User: The target is a bacterial tetratricopeptide repeat-containing protein: MKAELYINKASMQIKKCDIDGAVCSMKKVIEMNDDKVSNVQAHCFLGEYYFVNQNYTLAKEHLDYILEQQEELENEYDDLLNDEIINANALMELISKYSLA

The starting design is a 71-residue minibinder: SSPQDQKDMKEVNAVQGKVAAKVKATKDELDKLDTLIKFQDWVEEQGYSDKVLDVVNSFMKQQTAQILADQ

In silico complex, binder last:
């Protein structure tokens, strides 16, 4: 599946410190919209990226993609996306606590 | 085996051979992943049956796993 190829490319780009390349790869995953797992992984990365870069409006948009469907993800994918859900909740809590968006 | 099964097997073998050879000839691991992405685009353009595509896609996942394990 091509979306998974871009996820794997982004992962390798991150390990090589090519964060700009990883962002591009994750945006391609979302544009393709091929499968839920890849989409959640891409939105989680972009949420973290925009949070670190202090674009809390964009960070929130990506994190909301995950959190709005948290129950479905937990029911349909067991533990597969737990890290993404945990990270999204933690970052959204910080955004809320400090009124960043 | 049916004539369609024989055609499917021939197509799978040809695609898998091309993918494996191109990936093996490519040194850099990121370039190997880009090669697989380009091959996925090419495969989608060929009009293969869903059965052939399922087998080829499974093979592409195996190639990706090997690339990630080798880094």
């Amino acid at each position: 599946m091509k979306a998974e190829l871009y996820i794997n490319k982004a992962s390798m780009q991150i390990k090589k410190c090519d964060i700009d390349g990883a962002v591009c790869s994750m945006k391609k995953v979302i544009e393709m919209n091929d499968d839920k797992v890849s989409n959640v992984q891409a939105h989680c990365f972009l949420g973290e990226y925009y949070f670190v870069n202090q674009n809390y409006t964009l960070a929130k948009e990506h994190l909301d993609y995950i959190l709005e469907q948290q129950e479905e993800l937990e029911n349909e994918y067991d533990d597969l996306l737990n890290d993404e859900i945990i990270n999204a909740n933690a970052l959204m809590e910080l955004i809320s606590k400090y009124s960043l968006a | 085996s049916s004539p369609q099964d024989q055609k499917d097997m021939k197509e799978v073998n040809a695609v898998q051979g091309k993918v494996a050879a191109k990936v093996k000839a490519t040194k850099d691991e990121l370039d190997k992943l880009d090669t697989l992405i380009k091959f996925q685009d090419w495969v989608e353009e060929q009009g293969y049956s869903d059965k052939v595509l399922d087998v080829v896609n499974s093979f592409m996942k195996q190639q990706t796993a090997q690339i990630l394990a080798d880094q």

Where do they meet?

Model: The site is a mostly helical stretch at the target's N-terminus, where hydrophobic L5, Y6 and M12 lie among lysines, including K2, K9 and K16. The binder faces it with helices 2 and 3. All structures and effects on binding discussed here are computed, and none is measured. Each mutant is built on, and compared with, the best design so far, the incumbent.

User: In binder helix 2, I37 rests against target L5 and Y6, while K61 in helix 3 only grazes target M1 and E4. What does I37S/K61E do?

Model: Predicted affinity is far lower, and no reliable bound arrangement emerges. Serine probably gives up hydrophobic packing, and glutamate may repel target E4, but the two effects cannot be separated.

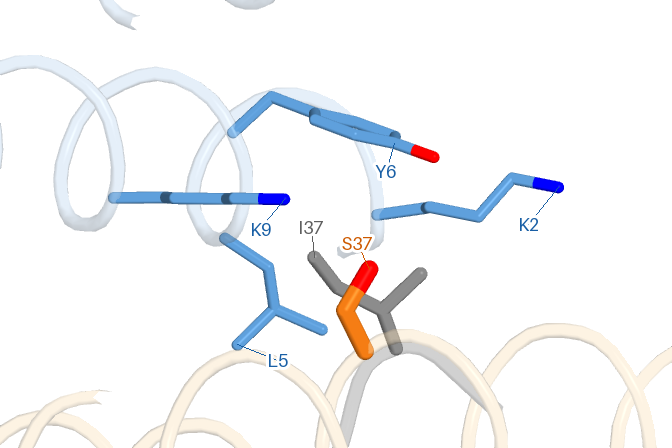
I37S is overlaid on the earlier design's pose near target K2, L5, Y6 and K9, with the old side chain gray, the new one orange and target residues blue. These views use one predicted model apiece and draw its polar contacts as dashes; a bond that most other predictions lack is treated as absent in the text.

User: What about L33F/K61A? L33, in binder helix 2, touches target K9 and M12, and K61 has only its glancing contacts.

Model: Predicted binding is greatly improved, making this the incumbent. F33 covers target N8 as well as K9 and M12, and A61 meets target E4. Binder T64 gains a hydrogen bond to target N8 and binder L68 reaches target S11 and M12, although some packing on L5 and M12 is lost elsewhere. The aromatic ring plausibly fills the space along the target helix better, but either substitution could contribute.

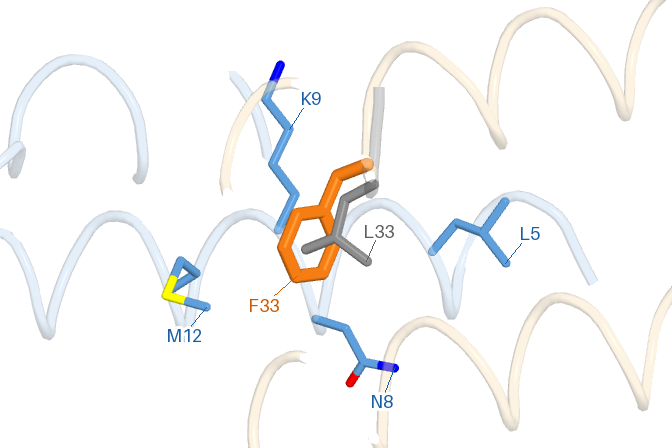
L33F is shown with target L5, N8, K9 and M12.

User: D34, in binder helix 2, forms a salt bridge with target K9, and A61 touches target E4. How does D34K/A61H fare?

Model: The pair is predicted to be severely damaging, and the binder cannot be placed with confidence. Lysine at 34 likely turns attraction to target K9 into repulsion. Histidine's share is unknown.

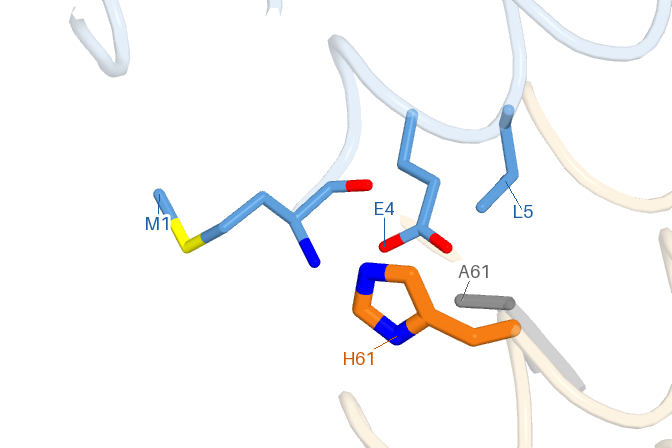
A61H is superimposed on the earlier design's pose beside target M1, E4 and L5.

User: M60, in binder helix 3, just brushes target L5. What happens with M60L?

Model: Predicted affinity is lower, so methionine stays. L60 packs against target M1 and L5, and binder E29 and L36 gain contacts with target K16 and L5. However, the hydrogen bond from binder T64 to target N8 disappears, as does packing on target E4 and S11. The branched side chain may shift how helix 3 sits.

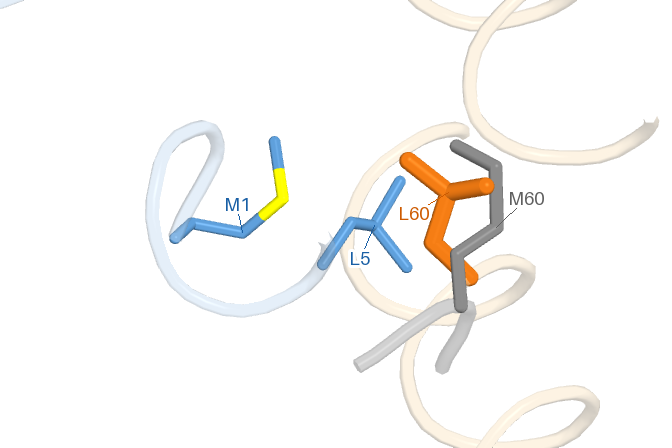
M60L appears with target M1 and L5.

User: E29, in binder helix 2, has no consistent partner. L68, in helix 3, touches target S11, M12 and K15, with a backbone hydrogen bond to K15. What of E29P/L68F?

Model: This mutant is predicted to be advantageous and becomes the incumbent. P29 lies against target M12 and K16, and F68 against target N8, S11 and M12. Binder L36 regains target L5, while binder A61 loses its contact and T64 its hydrogen bond. Flanking target M12 with two nonpolar rings may explain the gain, though neither substitution is tested alone.

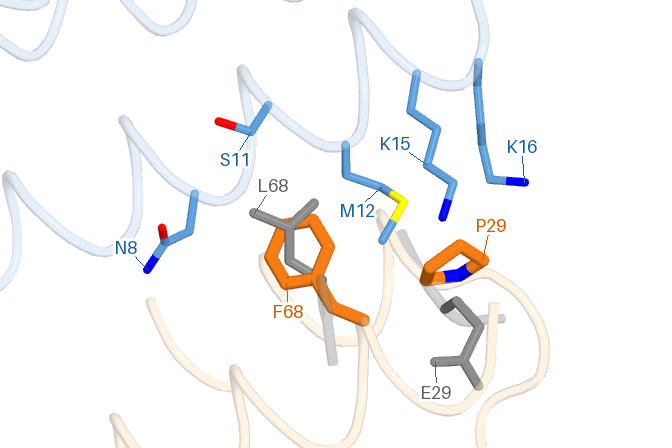
L68F and E29P are shown with target N8, S11, M12, K15 and K16.

User: Q40, in binder helix 2, contacts target K2 and L5, and Q71, in the binder's terminal loop, contacts target M12. What does Q40D/Q71Y give?

Model: Predicted binding is essentially unchanged, and the incumbent stays. D40 touches target M1 and K2 and hydrogen-bonds to the K2 backbone, but leaves L5. Y71 spreads over target M12, K15 and K16. The added contacts may be worth little, or the substitutions may offset each other.

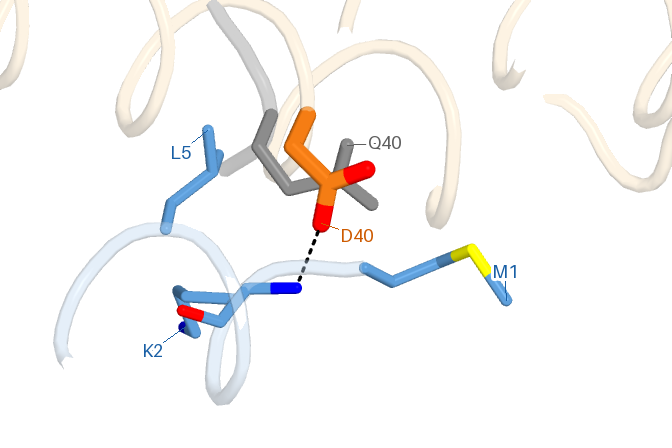
Q40D is drawn beside target M1, K2 and L5.

User: Binder A61 now has no stable contact with the target. And A61R?

Model: Predicted affinity is higher, so R61 is carried forward. It packs against target M1 and forms a salt bridge with target E4, while binder E44 gains one with target K2. Arginine seems to suit this spot because its long side chain offers packing surface and brings a positive charge to an acidic partner.

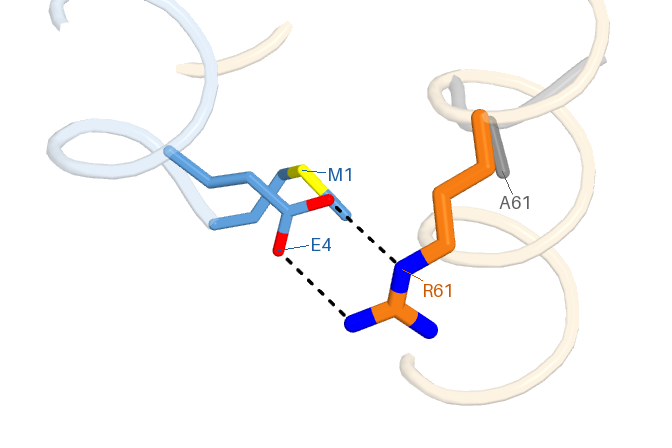
A61R is shown with target M1 and E4.

User: L30, in binder helix 2, sits on target M12 and Q13. Binder Q71 touches M12 and now hydrogen-bonds to target K16. How does L30M/Q71R compare?

Model: Predicted binding is sharply reduced. M30 keeps leucine's contacts and adds target K16, while R71 loses the hydrogen bond and brings a positive charge close to target K15. Binder E44 and R61 also lose hold of target K2 and M1, respectively. Charge repulsion is a plausible cause, but the more flexible methionine may also cost something.

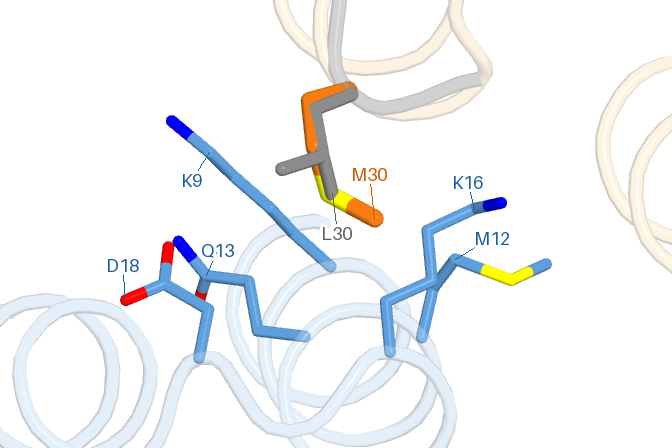
L30M appears among target K9, M12, Q13, K16 and D18.

User: What if Q71N alone shortens that glutamine beside target M12 and K16?

Model: The substitution is predicted to be tolerated, with no clear gain, so Q71 remains. N71 still touches target M12 and makes a backbone hydrogen bond to target K15, suggesting that either neutral amide serves. The bridge from binder E44 to target K2 is lost here too, so it appears dispensable.

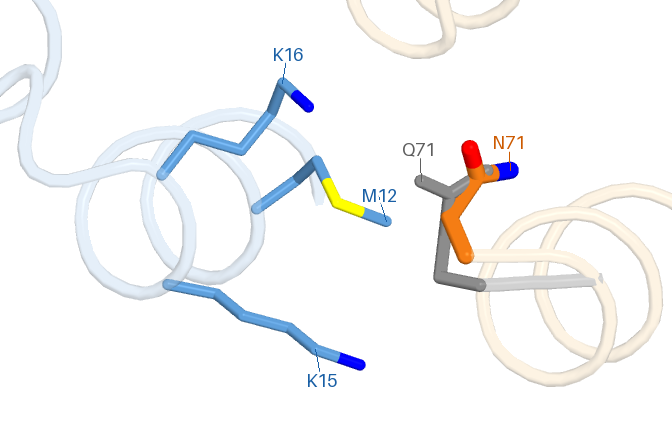
Q71N is shown with target M12, K15 and K16.

User: Binder D34 still pairs with target K9. What does D34S do?

Model: Predicted affinity is much lower. The binder adopts a different pose, in which S34 hydrogen-bonds to target K16. Since this single substitution removes the negative charge without adding a positive one, the salt bridge itself probably helps hold the binder in register.

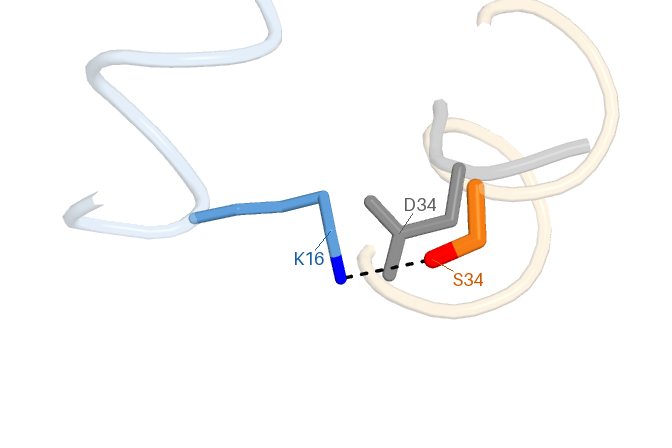
D34S is shown near target K16, with the old binder overlaid on the new pose.

User: Binder R61 touches target M1 and pairs with target E4. What about R61L?

Model: Leucine is predicted to be highly damaging, leaving no trustworthy model of the complex. It cannot form the salt bridge, but neither can the alanine in earlier incumbents. A bulkier nonpolar group beside target E4 may carry an extra penalty, though no contacts are available to confirm that.

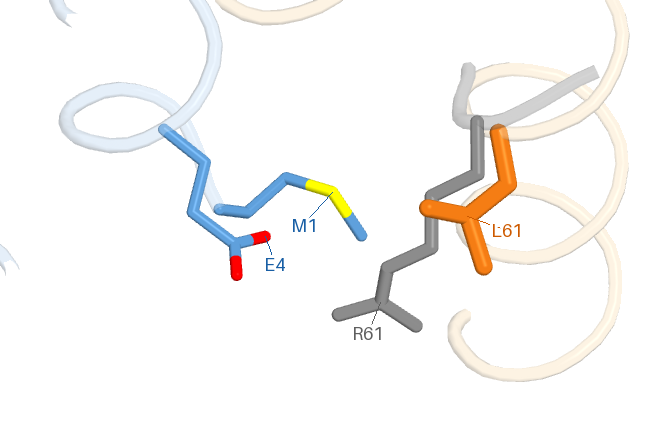
R61L is drawn with target M1 and E4.

User: In binder helix 2, I37 covers target L5 and Y6, and D41 forms a salt bridge with target K2. How does I37E/D41Y do?

Model: Predicted binding is reduced, despite several new contacts. E37 keeps the packing and adds a hydrogen bond to target Y6 and a salt bridge to target K9. Y41 touches target M1 and hydrogen-bonds to target K28. However, target K2 loses its bridges to both binder D41 and E44. That loss, or the cost of stripping water from a glutamate at a hydrophobic spot, may outweigh the gains.

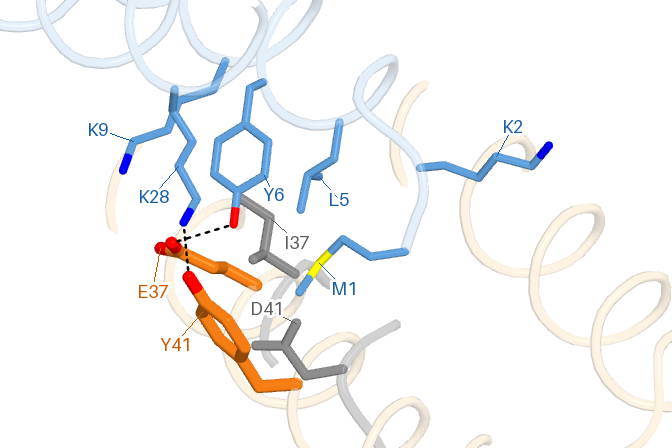
I37E and D41Y appear with target M1, K2, L5, Y6, K9 and K28.

User: N57 and R61, in binder helix 3, both touch target M1, and R61 bridges to target E4. What is the effect of N57I/R61I?

Model: This mutant has far lower predicted affinity. I57 meets target K2, and I61 lies against target E4 without balancing its charge. Binder D41 and E44 both lose their bridges to target K2. The result fits the idea that bulky nonpolar residues suit position 61 poorly, although N57I may share responsibility.

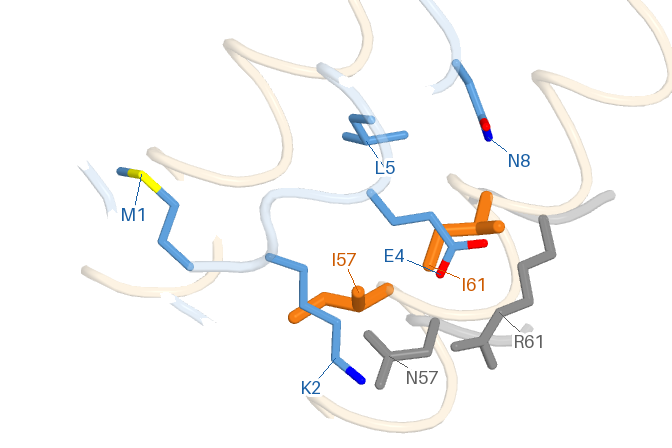
R61I and N57I are shown with target M1, K2, E4, L5 and N8.

User: Binder M60 now packs against both target M1 and L5. What does M60L do in this setting?

Model: Predicted binding is about the same, and the incumbent is kept. L60 makes the same contacts, with none changing elsewhere. The earlier penalty for this substitution therefore seems to depend on the surrounding residues.

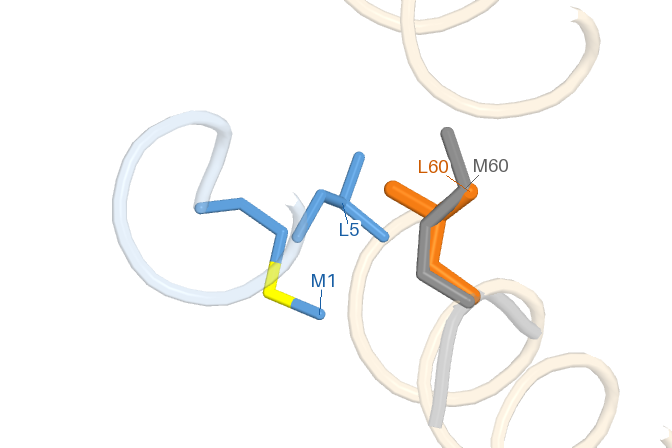
M60L is drawn beside target M1 and L5.

User: And I37M, at the binder isoleucine resting on target L5 and Y6?

Model: Predicted binding is strongly reduced. M37 keeps both contacts and reaches target K9, while binder Q40 loses target L5 and binder E44 its salt bridge. These modest changes do not readily explain so large a drop. Isoleucine's compact, branched shape may fit better than a flexible chain.

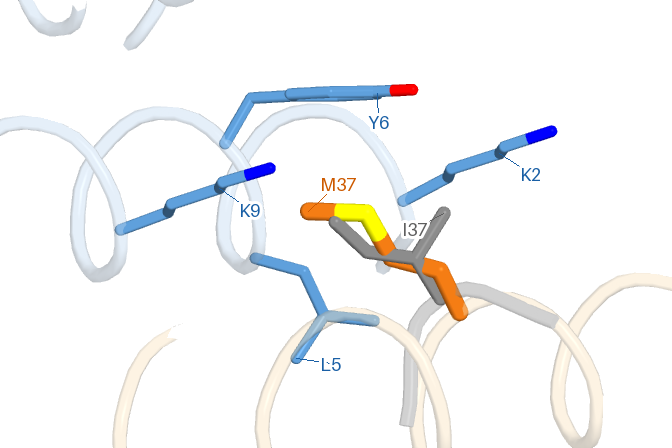
I37M appears with target K2, L5, Y6 and K9.

User: Binder Q40 contacts target M1, K2 and L5, while I67, in binder helix 3, only skims target M12. What about Q40F/I67Y?

Model: Together they are predicted to be very damaging, and no dependable placement of the binder results. Either aromatic ring might crowd the interface, but the cause is unresolved.

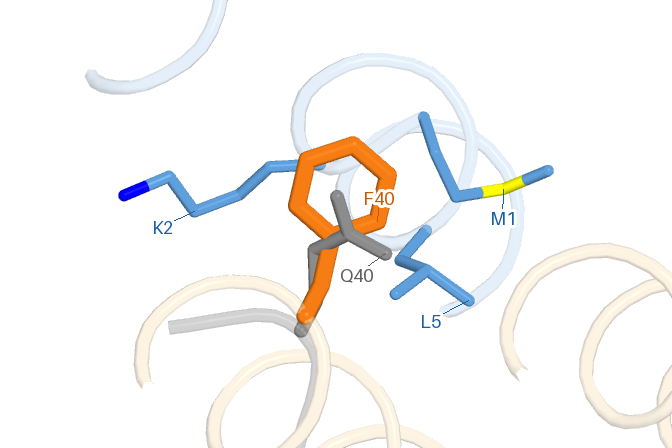
Q40F is overlaid on the earlier design's pose near target M1, K2 and L5.

User: Which design is best overall?

Model: It is the incumbent carrying E29P/L33F/K61R/L68F relative to the start, with a confidently modelled interface and far higher predicted affinity: SSPQDQKDMKEVNAVQGKVAAKVKATKDPLDKFDTLIKFQDWVEEQGYSDKVLDVVNSFMRQQTAQIFADQ

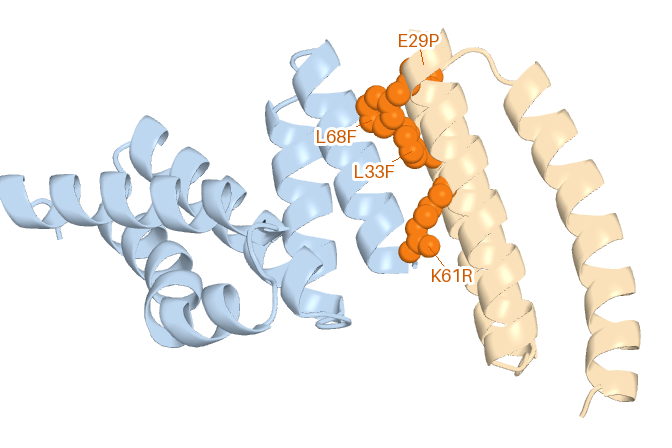
The whole final complex shows the target in pale blue, the binder in pale orange and the side chains that differ from the start as orange spheres.

User: What does this target want from a binder?

Model: The predictions favor nonpolar packing along the target helix, bordered by complementary charges. Binder P29, L30, F33 and F68 surround target M12, with both phenylalanines also covering target N8, though the three substitutions there are assessed only in pairs with another change. Over target L5 and Y6, binder position 37 prefers isoleucine, even to methionine.

For charge, they favor binder D34 opposite target K9, binder R61 opposite target E4 and, less certainly, binder D41 opposite target K2. There is some freedom in the best design at position 60, which takes methionine or leucine, and at 71, which takes either neutral amide.

They disfavor removing the acid at binder position 34 or placing a bulky nonpolar residue at 61. Paired substitutions also suggest avoiding polar residues at 37, a positive charge at 71 near target K15, and aromatic rings at 40 and 67 together.